Side-chain replacements in a nanobody against a Cloacibacillus porcorum protein

The target, a DUF3791 domain-containing protein: MKIGYNFYEINTHYEEAGGVDRLEKKAEFVSSCIEAYKVRHAMKGADAANMFEKEGVLDYLIDGYDVLHTQSLEYVIDEIELYLKKRGAVR

The starting nanobody (VHH): EVQLVESGGGQVETGGSLRLSCQASGSISSIRPEAWFRQRPGKEREFVATINLRDDYTTYGSSVKGRFTISRDNAKSTVYLQMNSLKPEDTAVYYCYALGFTGASWGQGTQVTVSS

The site was mostly helical, with the target's Tyr60, Val67, Leu68 and Tyr75 offering hydrophobic surface among polar and acidic neighbours. From the binder's framework, Phe37 lay against target Asp66 and Val67, and Phe47 against Thr70. CDR2 faced the target from Thr70 to Glu79, while CDR3 brought in the binder's Tyr97, Leu99 and Phe101. Numbering is sequential along each chain and follows no antibody scheme.

All structures and effects here are a model's predictions, plausible but untested. Each variant was made from, and compared with, the best design so far, called the reference.

1. The first variant put arginine in place of Asn52 and asparagine in place of Ala104. Asn52 had hydrogen-bonded to target Gln71 and touched Tyr75; Ala104 had no steady partner. The predicted effect was negative. The pose shifted as Arg52 paired with target Glu79 and Asn104 bonded to the Asp63 backbone. These gains apparently did not repay the loss of the original Gln71 bond and of binder Arg54's salt bridge to Asp78.

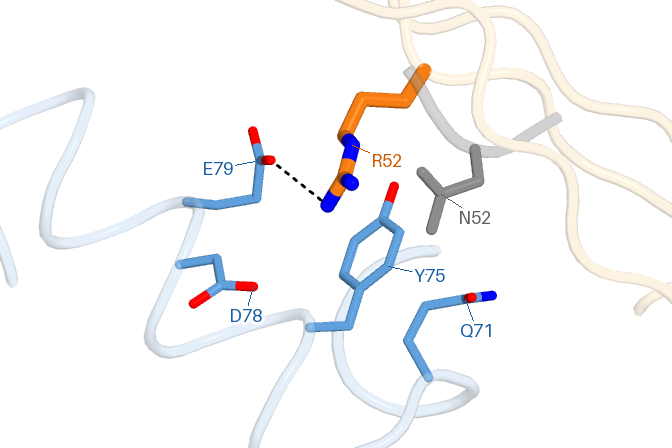
Arginine (orange) in place of Asn52 (gray), with target Gln71, Tyr75, Asp78 and Glu79 (blue). Throughout, dashed lines are the polar contacts of just the one model drawn; only those that persist from model to model count as bonds in the text.

2. Leucine in place of Asn52, the partner of target Gln71, was tried alone. Predicted affinity fell sharply, and the model could not place the binder reliably. Leucine is close to asparagine in size but its side chain cannot hydrogen-bond, which suggests that the amide mattered.

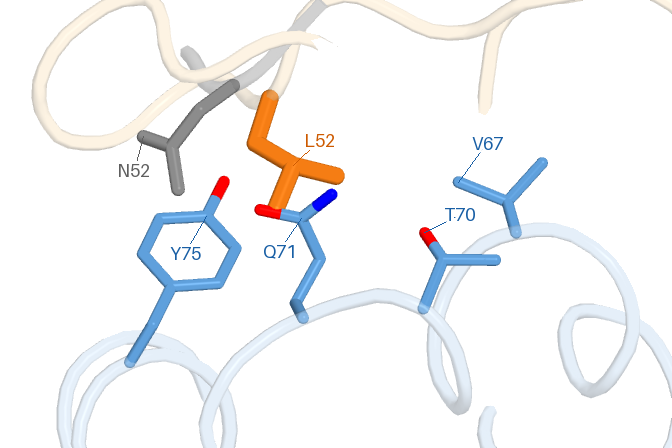
Leucine in place of Asn52, overlaid on the reference pose, with target Val67, Thr70, Gln71 and Tyr75.

3. Tryptophan in place of Asn52 came with isoleucine in place of Leu99, which had rested on target Tyr60, Gly64 and Leu68. The modelled interface deteriorated badly, leaving no dependable pose. Either a bulky ring beside target Gln71 or the altered branching at binder position 99 could have been responsible.

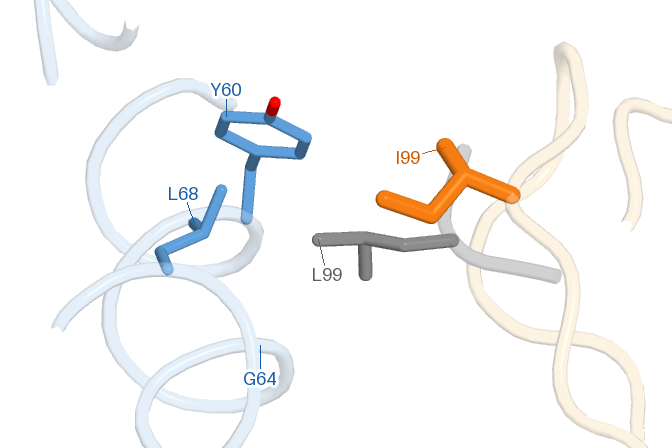
Isoleucine in place of Leu99, overlaid on the reference pose, with target Tyr60, Gly64 and Leu68.

4. Next came threonine in place of Arg54 and leucine in place of Phe101. The arginine had formed salt bridges with target Asp78 and Glu79, and the phenylalanine had touched Tyr60, Glu79, Ile80 and Tyr83. The predicted effect was strongly negative, with no settled binding mode. Removing a positive charge from an acidic patch was a plausible cause, though the replacements were not separated.

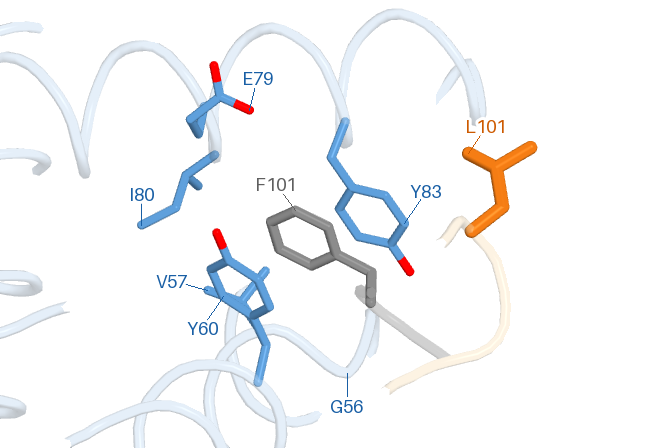
Leucine in place of Phe101, overlaid on the reference pose, with target Tyr60, Glu79, Ile80 and Tyr83.

5. In CDR1, leucine went in place of Pro33, which had made no lasting contact. Predicted affinity rose greatly, and this variant became the reference. Leu33 reached target Val67, Gln71 and Tyr75, probably covering nonpolar surface that proline had left open. Binder Thr59 gained a hydrogen bond to target Thr70, and binder Leu99 now met Val67, although Phe101 drew away from target Tyr60.

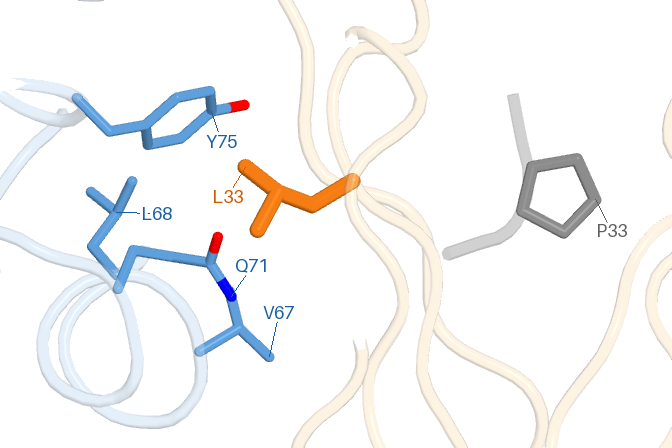
Leucine in place of Pro33, the earlier binder overlaid on the variant's pose, with target Val67, Leu68, Gln71 and Tyr75.

6. Leucine in place of Phe101 returned on its own, the ring by now lying against target Leu82, Tyr83 and Lys86. Predicted affinity was about unchanged, so the reference stayed. Leucine kept the same partners, implying that this patch did not require an aromatic ring.

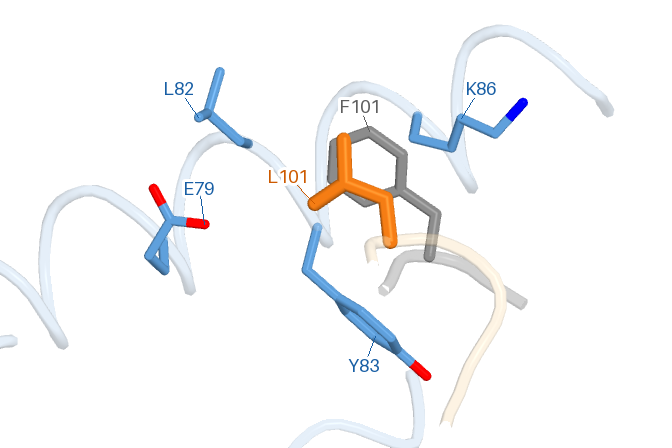
Leucine in place of Phe101, with target Glu79, Leu82, Tyr83 and Lys86.

7. This variant had phenylalanine in place of Leu33, which touched target Val67, Gln71 and Tyr75, and asparagine in place of Gly100, which grazed target Tyr60. The predicted effect was neutral. The ring added target Leu68 and Glu79, while Asn100 remained peripheral. Binder Asn52 moved its hydrogen bond from Gln71 to Tyr75 and binder Arg54 lost its Asp78 salt bridge, perhaps cancelling the extra packing.

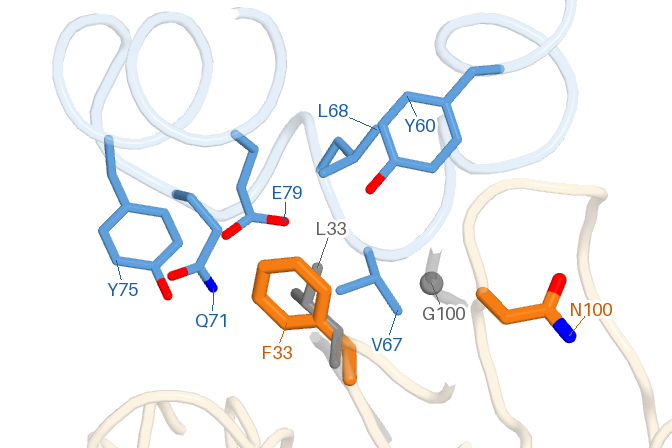
Phenylalanine in place of Leu33 and asparagine in place of Gly100, with target Tyr60, Val67, Leu68, Gln71, Tyr75 and Glu79.

8. Methionine in place of Leu33 was paired with asparagine in place of Tyr57, which had only brushed target Glu9, Thr70 and Gln71. The modelled interface neither improved nor deteriorated. Met33 kept target Val67 and Gln71 and traded Tyr75 for Leu68, so another long hydrophobic side chain seemed to serve. Asn57 stayed marginal.

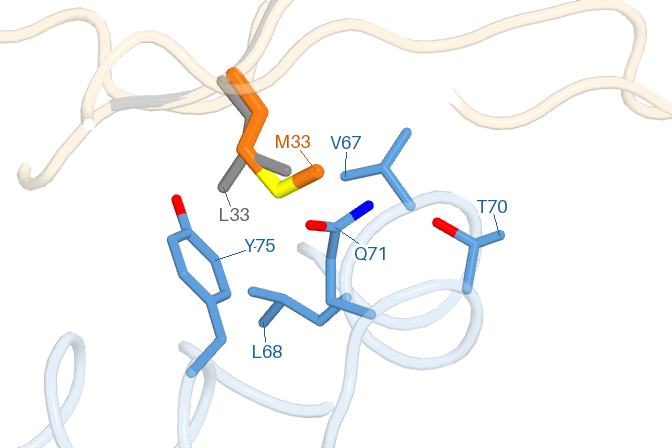
Methionine in place of Leu33, with target Val67, Leu68, Gln71 and Tyr75.

9. CDR3 received aspartate in place of Thr102 and proline in place of Ala104, where neither old residue had held a steady contact. The modelled interface improved, and both replacements were carried forward. Pro104 settled against target Asp63, and binder Phe101 regained Tyr60, though binder Tyr97 lost a bond to the Asp63 backbone. Proline may have stiffened the loop usefully, but a contribution from Asp102, which found no partner, could not be excluded.

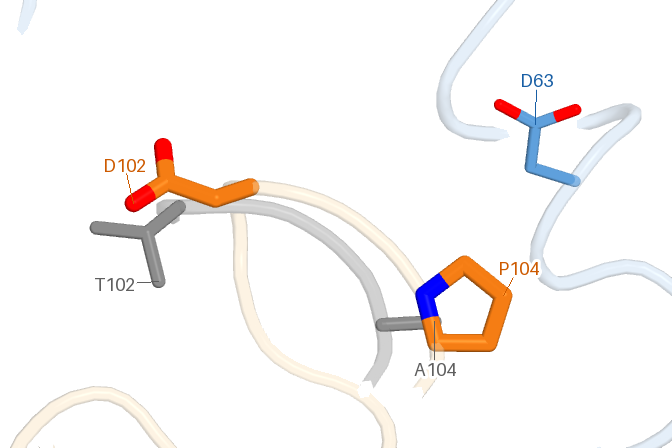
Proline in place of Ala104 and aspartate in place of Thr102, with target Asp63.

10. Valine went in place of Leu33, against target Val67, Gln71 and Tyr75. Predicted affinity fell steeply, and no convincing complex emerged. Hydrophobicity alone was evidently insufficient: valine is shorter and branches next to the backbone, so it probably put its bulk short of the surface that leucine covered.

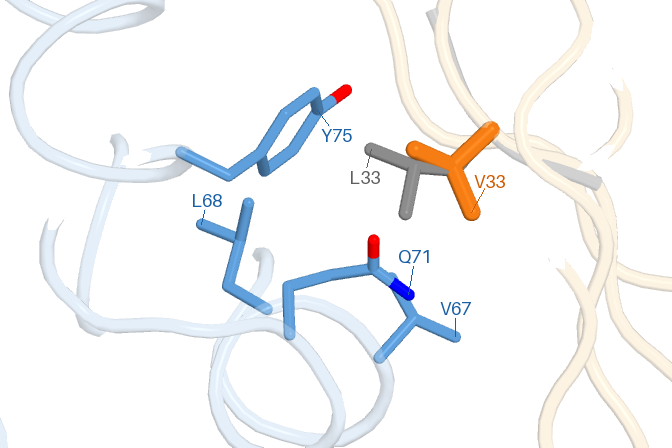
Valine in place of Leu33, overlaid on the reference pose, with target Val67, Leu68, Gln71 and Tyr75.

11. Phenylalanine in place of Leu99 accompanied alanine in place of Pro104. The leucine had covered target Tyr60, Gly64, Val67 and Leu68, and the proline had touched Asp63. Predicted affinity held level. Phe99 kept leucine's partners and extended to target Asp63, which Ala104 hardly reached, so a gain at one position may have masked a loss at the other.

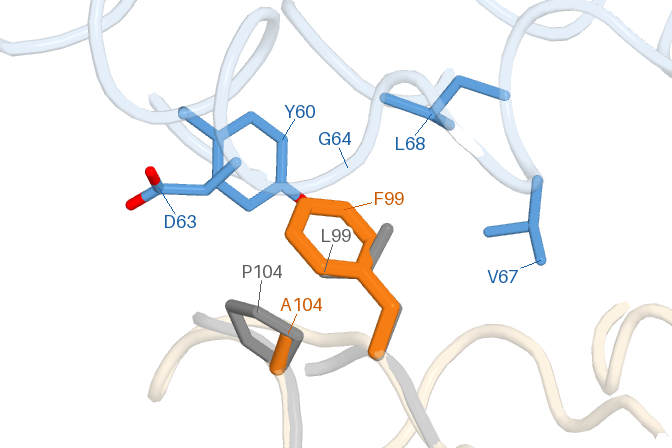
Phenylalanine in place of Leu99 and alanine in place of Pro104, with target Tyr60, Asp63, Gly64, Val67 and Leu68.

12. Aspartate went in place of Tyr57, on the fringe of target Thr70 and Gln71, and arginine in place of Leu99, over target Gly64 and its hydrophobic neighbours. The predicted effect was severely negative, and the binder's position became uncertain. Burying a charge on that nonpolar patch was the likelier problem, although the aspartate may also have contributed.

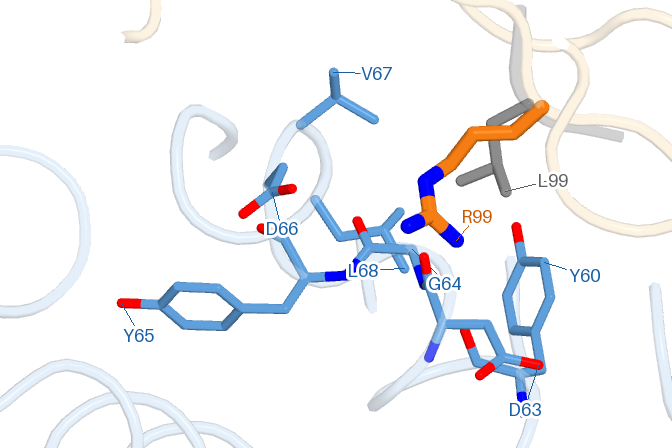
Arginine in place of Leu99, overlaid on the reference pose, with target Tyr60, Asp63, Gly64, Val67 and Leu68.

13. Serine in place of Leu33, the neighbour of target Val67, Gln71 and Tyr75, came with tyrosine in place of Phe101, which touched target Tyr60, Leu82, Tyr83 and Lys86. The modelled interface deteriorated. Ser33 only skimmed target Val67, whereas Tyr101 kept every partner except Tyr60. Binder Leu99 also lost Val67, which pointed to thinner packing around the small, polar serine as the main cost.

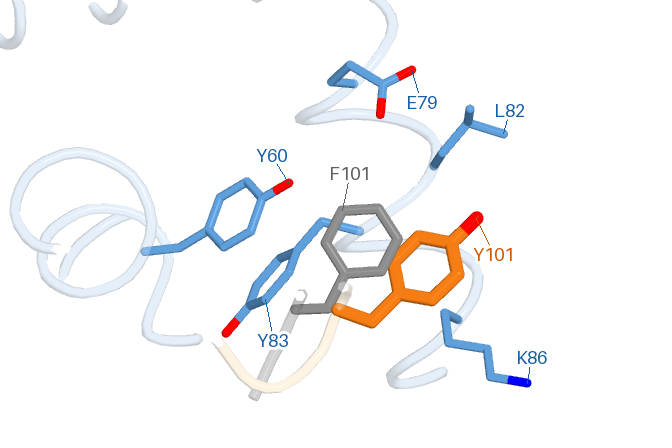
Tyrosine in place of Phe101, with target Tyr60, Leu82, Tyr83 and Lys86.

14. Leucine went in place of Thr59, which had hydrogen-bonded to target Thr70, and histidine in place of Pro104, beside target Asp63. Predicted affinity fell. Leu59 touched target Tyr8 and Thr70 without the hydrogen bond, and His104 still met Asp63. The missing hydroxyl, the loss of proline's rigidity, or both could explain the decline.

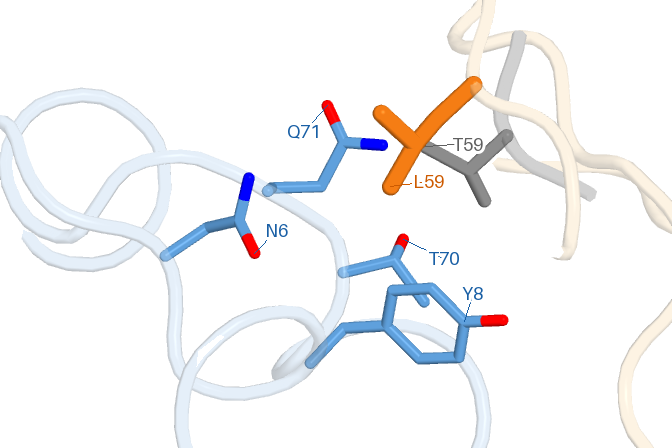
Leucine in place of Thr59, with target Asn6, Tyr8, Thr70 and Gln71.

15. Serine in place of Leu99 and isoleucine in place of Phe101 altered the residues facing the target's Gly64 and Tyr83 patches, respectively. The modelled interface deteriorated greatly. Ser99 had no stable partner, and Ile101 retained only target Lys86. CDR3 had lost much of its hydrophobic footing, which probably accounted for the result.

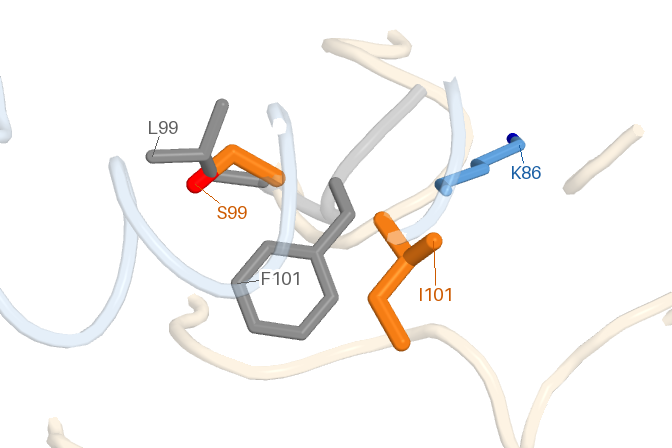
Serine in place of Leu99 and isoleucine in place of Phe101, the earlier binder overlaid on the variant's pose, with target Lys86.

16. Threonine in place of Leu33 was combined with serine in place of Leu99; both leucines had leaned on target Val67. Predicted affinity fell a long way, and the model found no trustworthy arrangement. Short hydroxyl-bearing side chains presumably could not cover the hydrophobic centre of the site.

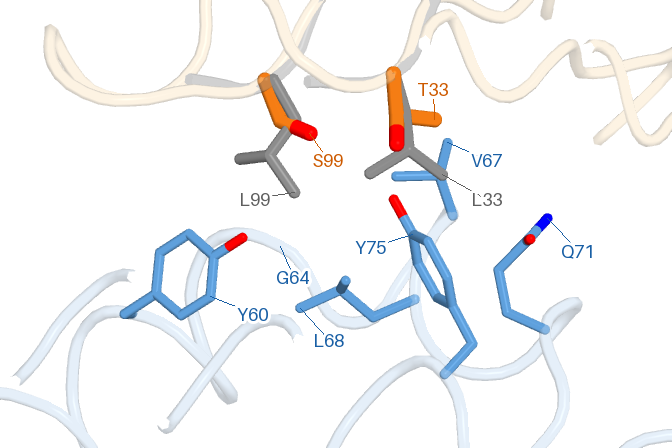
Threonine in place of Leu33 and serine in place of Leu99, overlaid on the reference pose, with target Tyr60, Gly64, Val67, Leu68, Gln71 and Tyr75.

17. Aspartate was put in place of Ser30, a CDR1 residue with no regular target contact. The predicted effect was negligible, and the replacement was not kept. Asp30 did form a salt bridge with target Lys86, but such a pair at an interface's edge may barely repay the cost of displacing water.

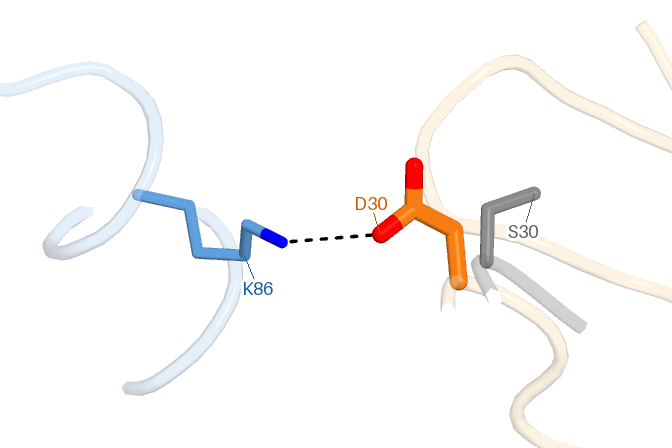
Aspartate in place of Ser30, with target Lys86.

18. Glutamine in place of Asn52 came with serine in place of Gly100. The asparagine had bonded to target Gln71 and touched Tyr75, while the glycine grazed Tyr60. The predicted effect was positive, and both replacements entered the reference. Their own contacts were unchanged, but binder Thr50 now touched target Val67 and hydrogen-bonded to Gln71, as binder Thr59 let go of Thr70. The longer amide may have let CDR2 settle differently, though serine's share was not isolated.

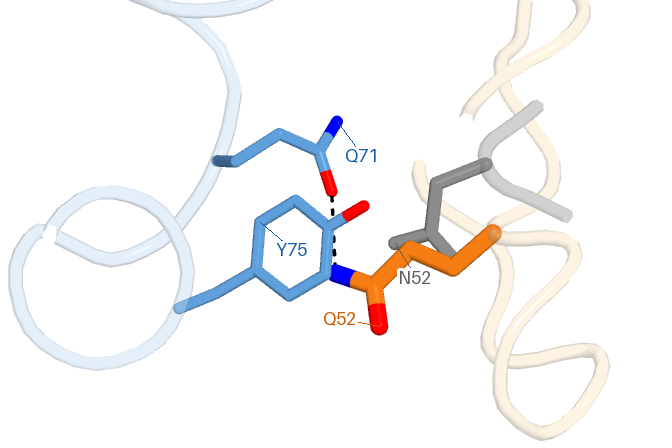
Glutamine in place of Asn52, with target Gln71 and Tyr75.

19. Phenylalanine in place of Leu99, on the patch around target Gly64, was tried with glycine in place of Ser100, at the edge of target Tyr60. Predicted affinity scarcely moved, and the reference stood. Phe99 again added target Asp63 while binder Phe101 lost Tyr60, suggesting that the larger ring merely redistributed the packing.

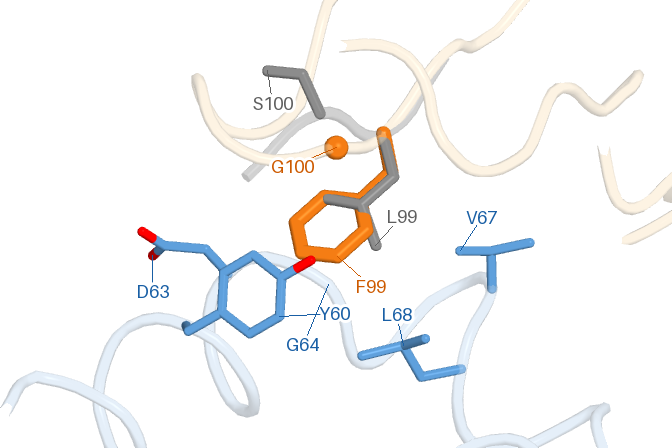
Phenylalanine in place of Leu99 and glycine in place of Ser100, with target Tyr60, Asp63, Gly64, Val67 and Leu68.

The best design was variant 18, which carried the replacements Leu33, Gln52, Ser100, Asp102 and Pro104. Its interface was modelled with confidence, and its predicted affinity stood far above that of the starting nanobody.

Its sequence: EVQLVESGGGQVETGGSLRLSCQASGSISSIRLEAWFRQRPGKEREFVATIQLRDDYTTYGSSVKGRFTISRDNAKSTVYLQMNSLKPEDTAVYYCYALSFDGPSWGQGTQVTVSS

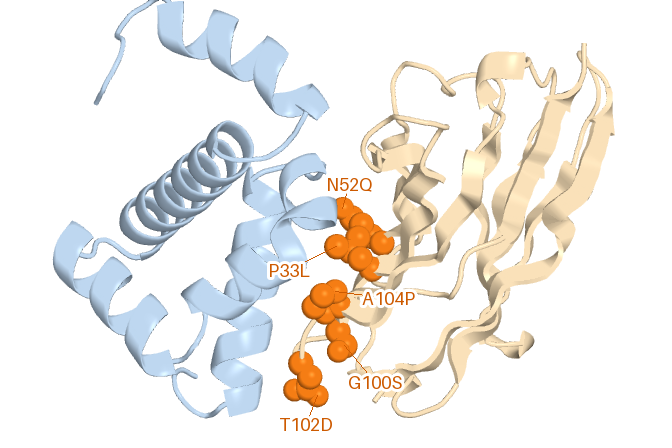
The whole final complex, with the target pale blue, the binder pale orange and side chains that differ from the start as orange spheres.

Against this target, the predictions favor hydrophobic cover around its Val67, supplied by binder positions 33 and 99. Position 33 needs reach: leucine gave the largest gain, and methionine and phenylalanine appeared comparable. Position 99 suits leucine or phenylalanine over target Tyr60, Gly64 and Leu68, and position 101 accepts either against target Leu82, Tyr83 and Lys86. The binder's Phe37, Phe47 and Tyr97 complete the packing but were never varied.

Around that core, the predictions favor an amide at binder position 52 to hydrogen-bond with target Gln71. In the final model, binder Thr50 shared that partner, while binder Arg32 and Arg54 paired with target Glu79 and Asp78, respectively. The binder's Gln52 with Ser100, and Asp102 with Pro104, are supported only as pairs.

The clearest things to avoid in the binder are valine at 33 and leucine at 52, each very costly alone. Combined replacements also argue against small polar residues at 33 or 99, arginine or tryptophan at 52, and a charge at 99. An added peripheral salt bridge brought no predicted benefit, so the priority is to cover the hydrophobic centre while keeping a polar partner for target Gln71.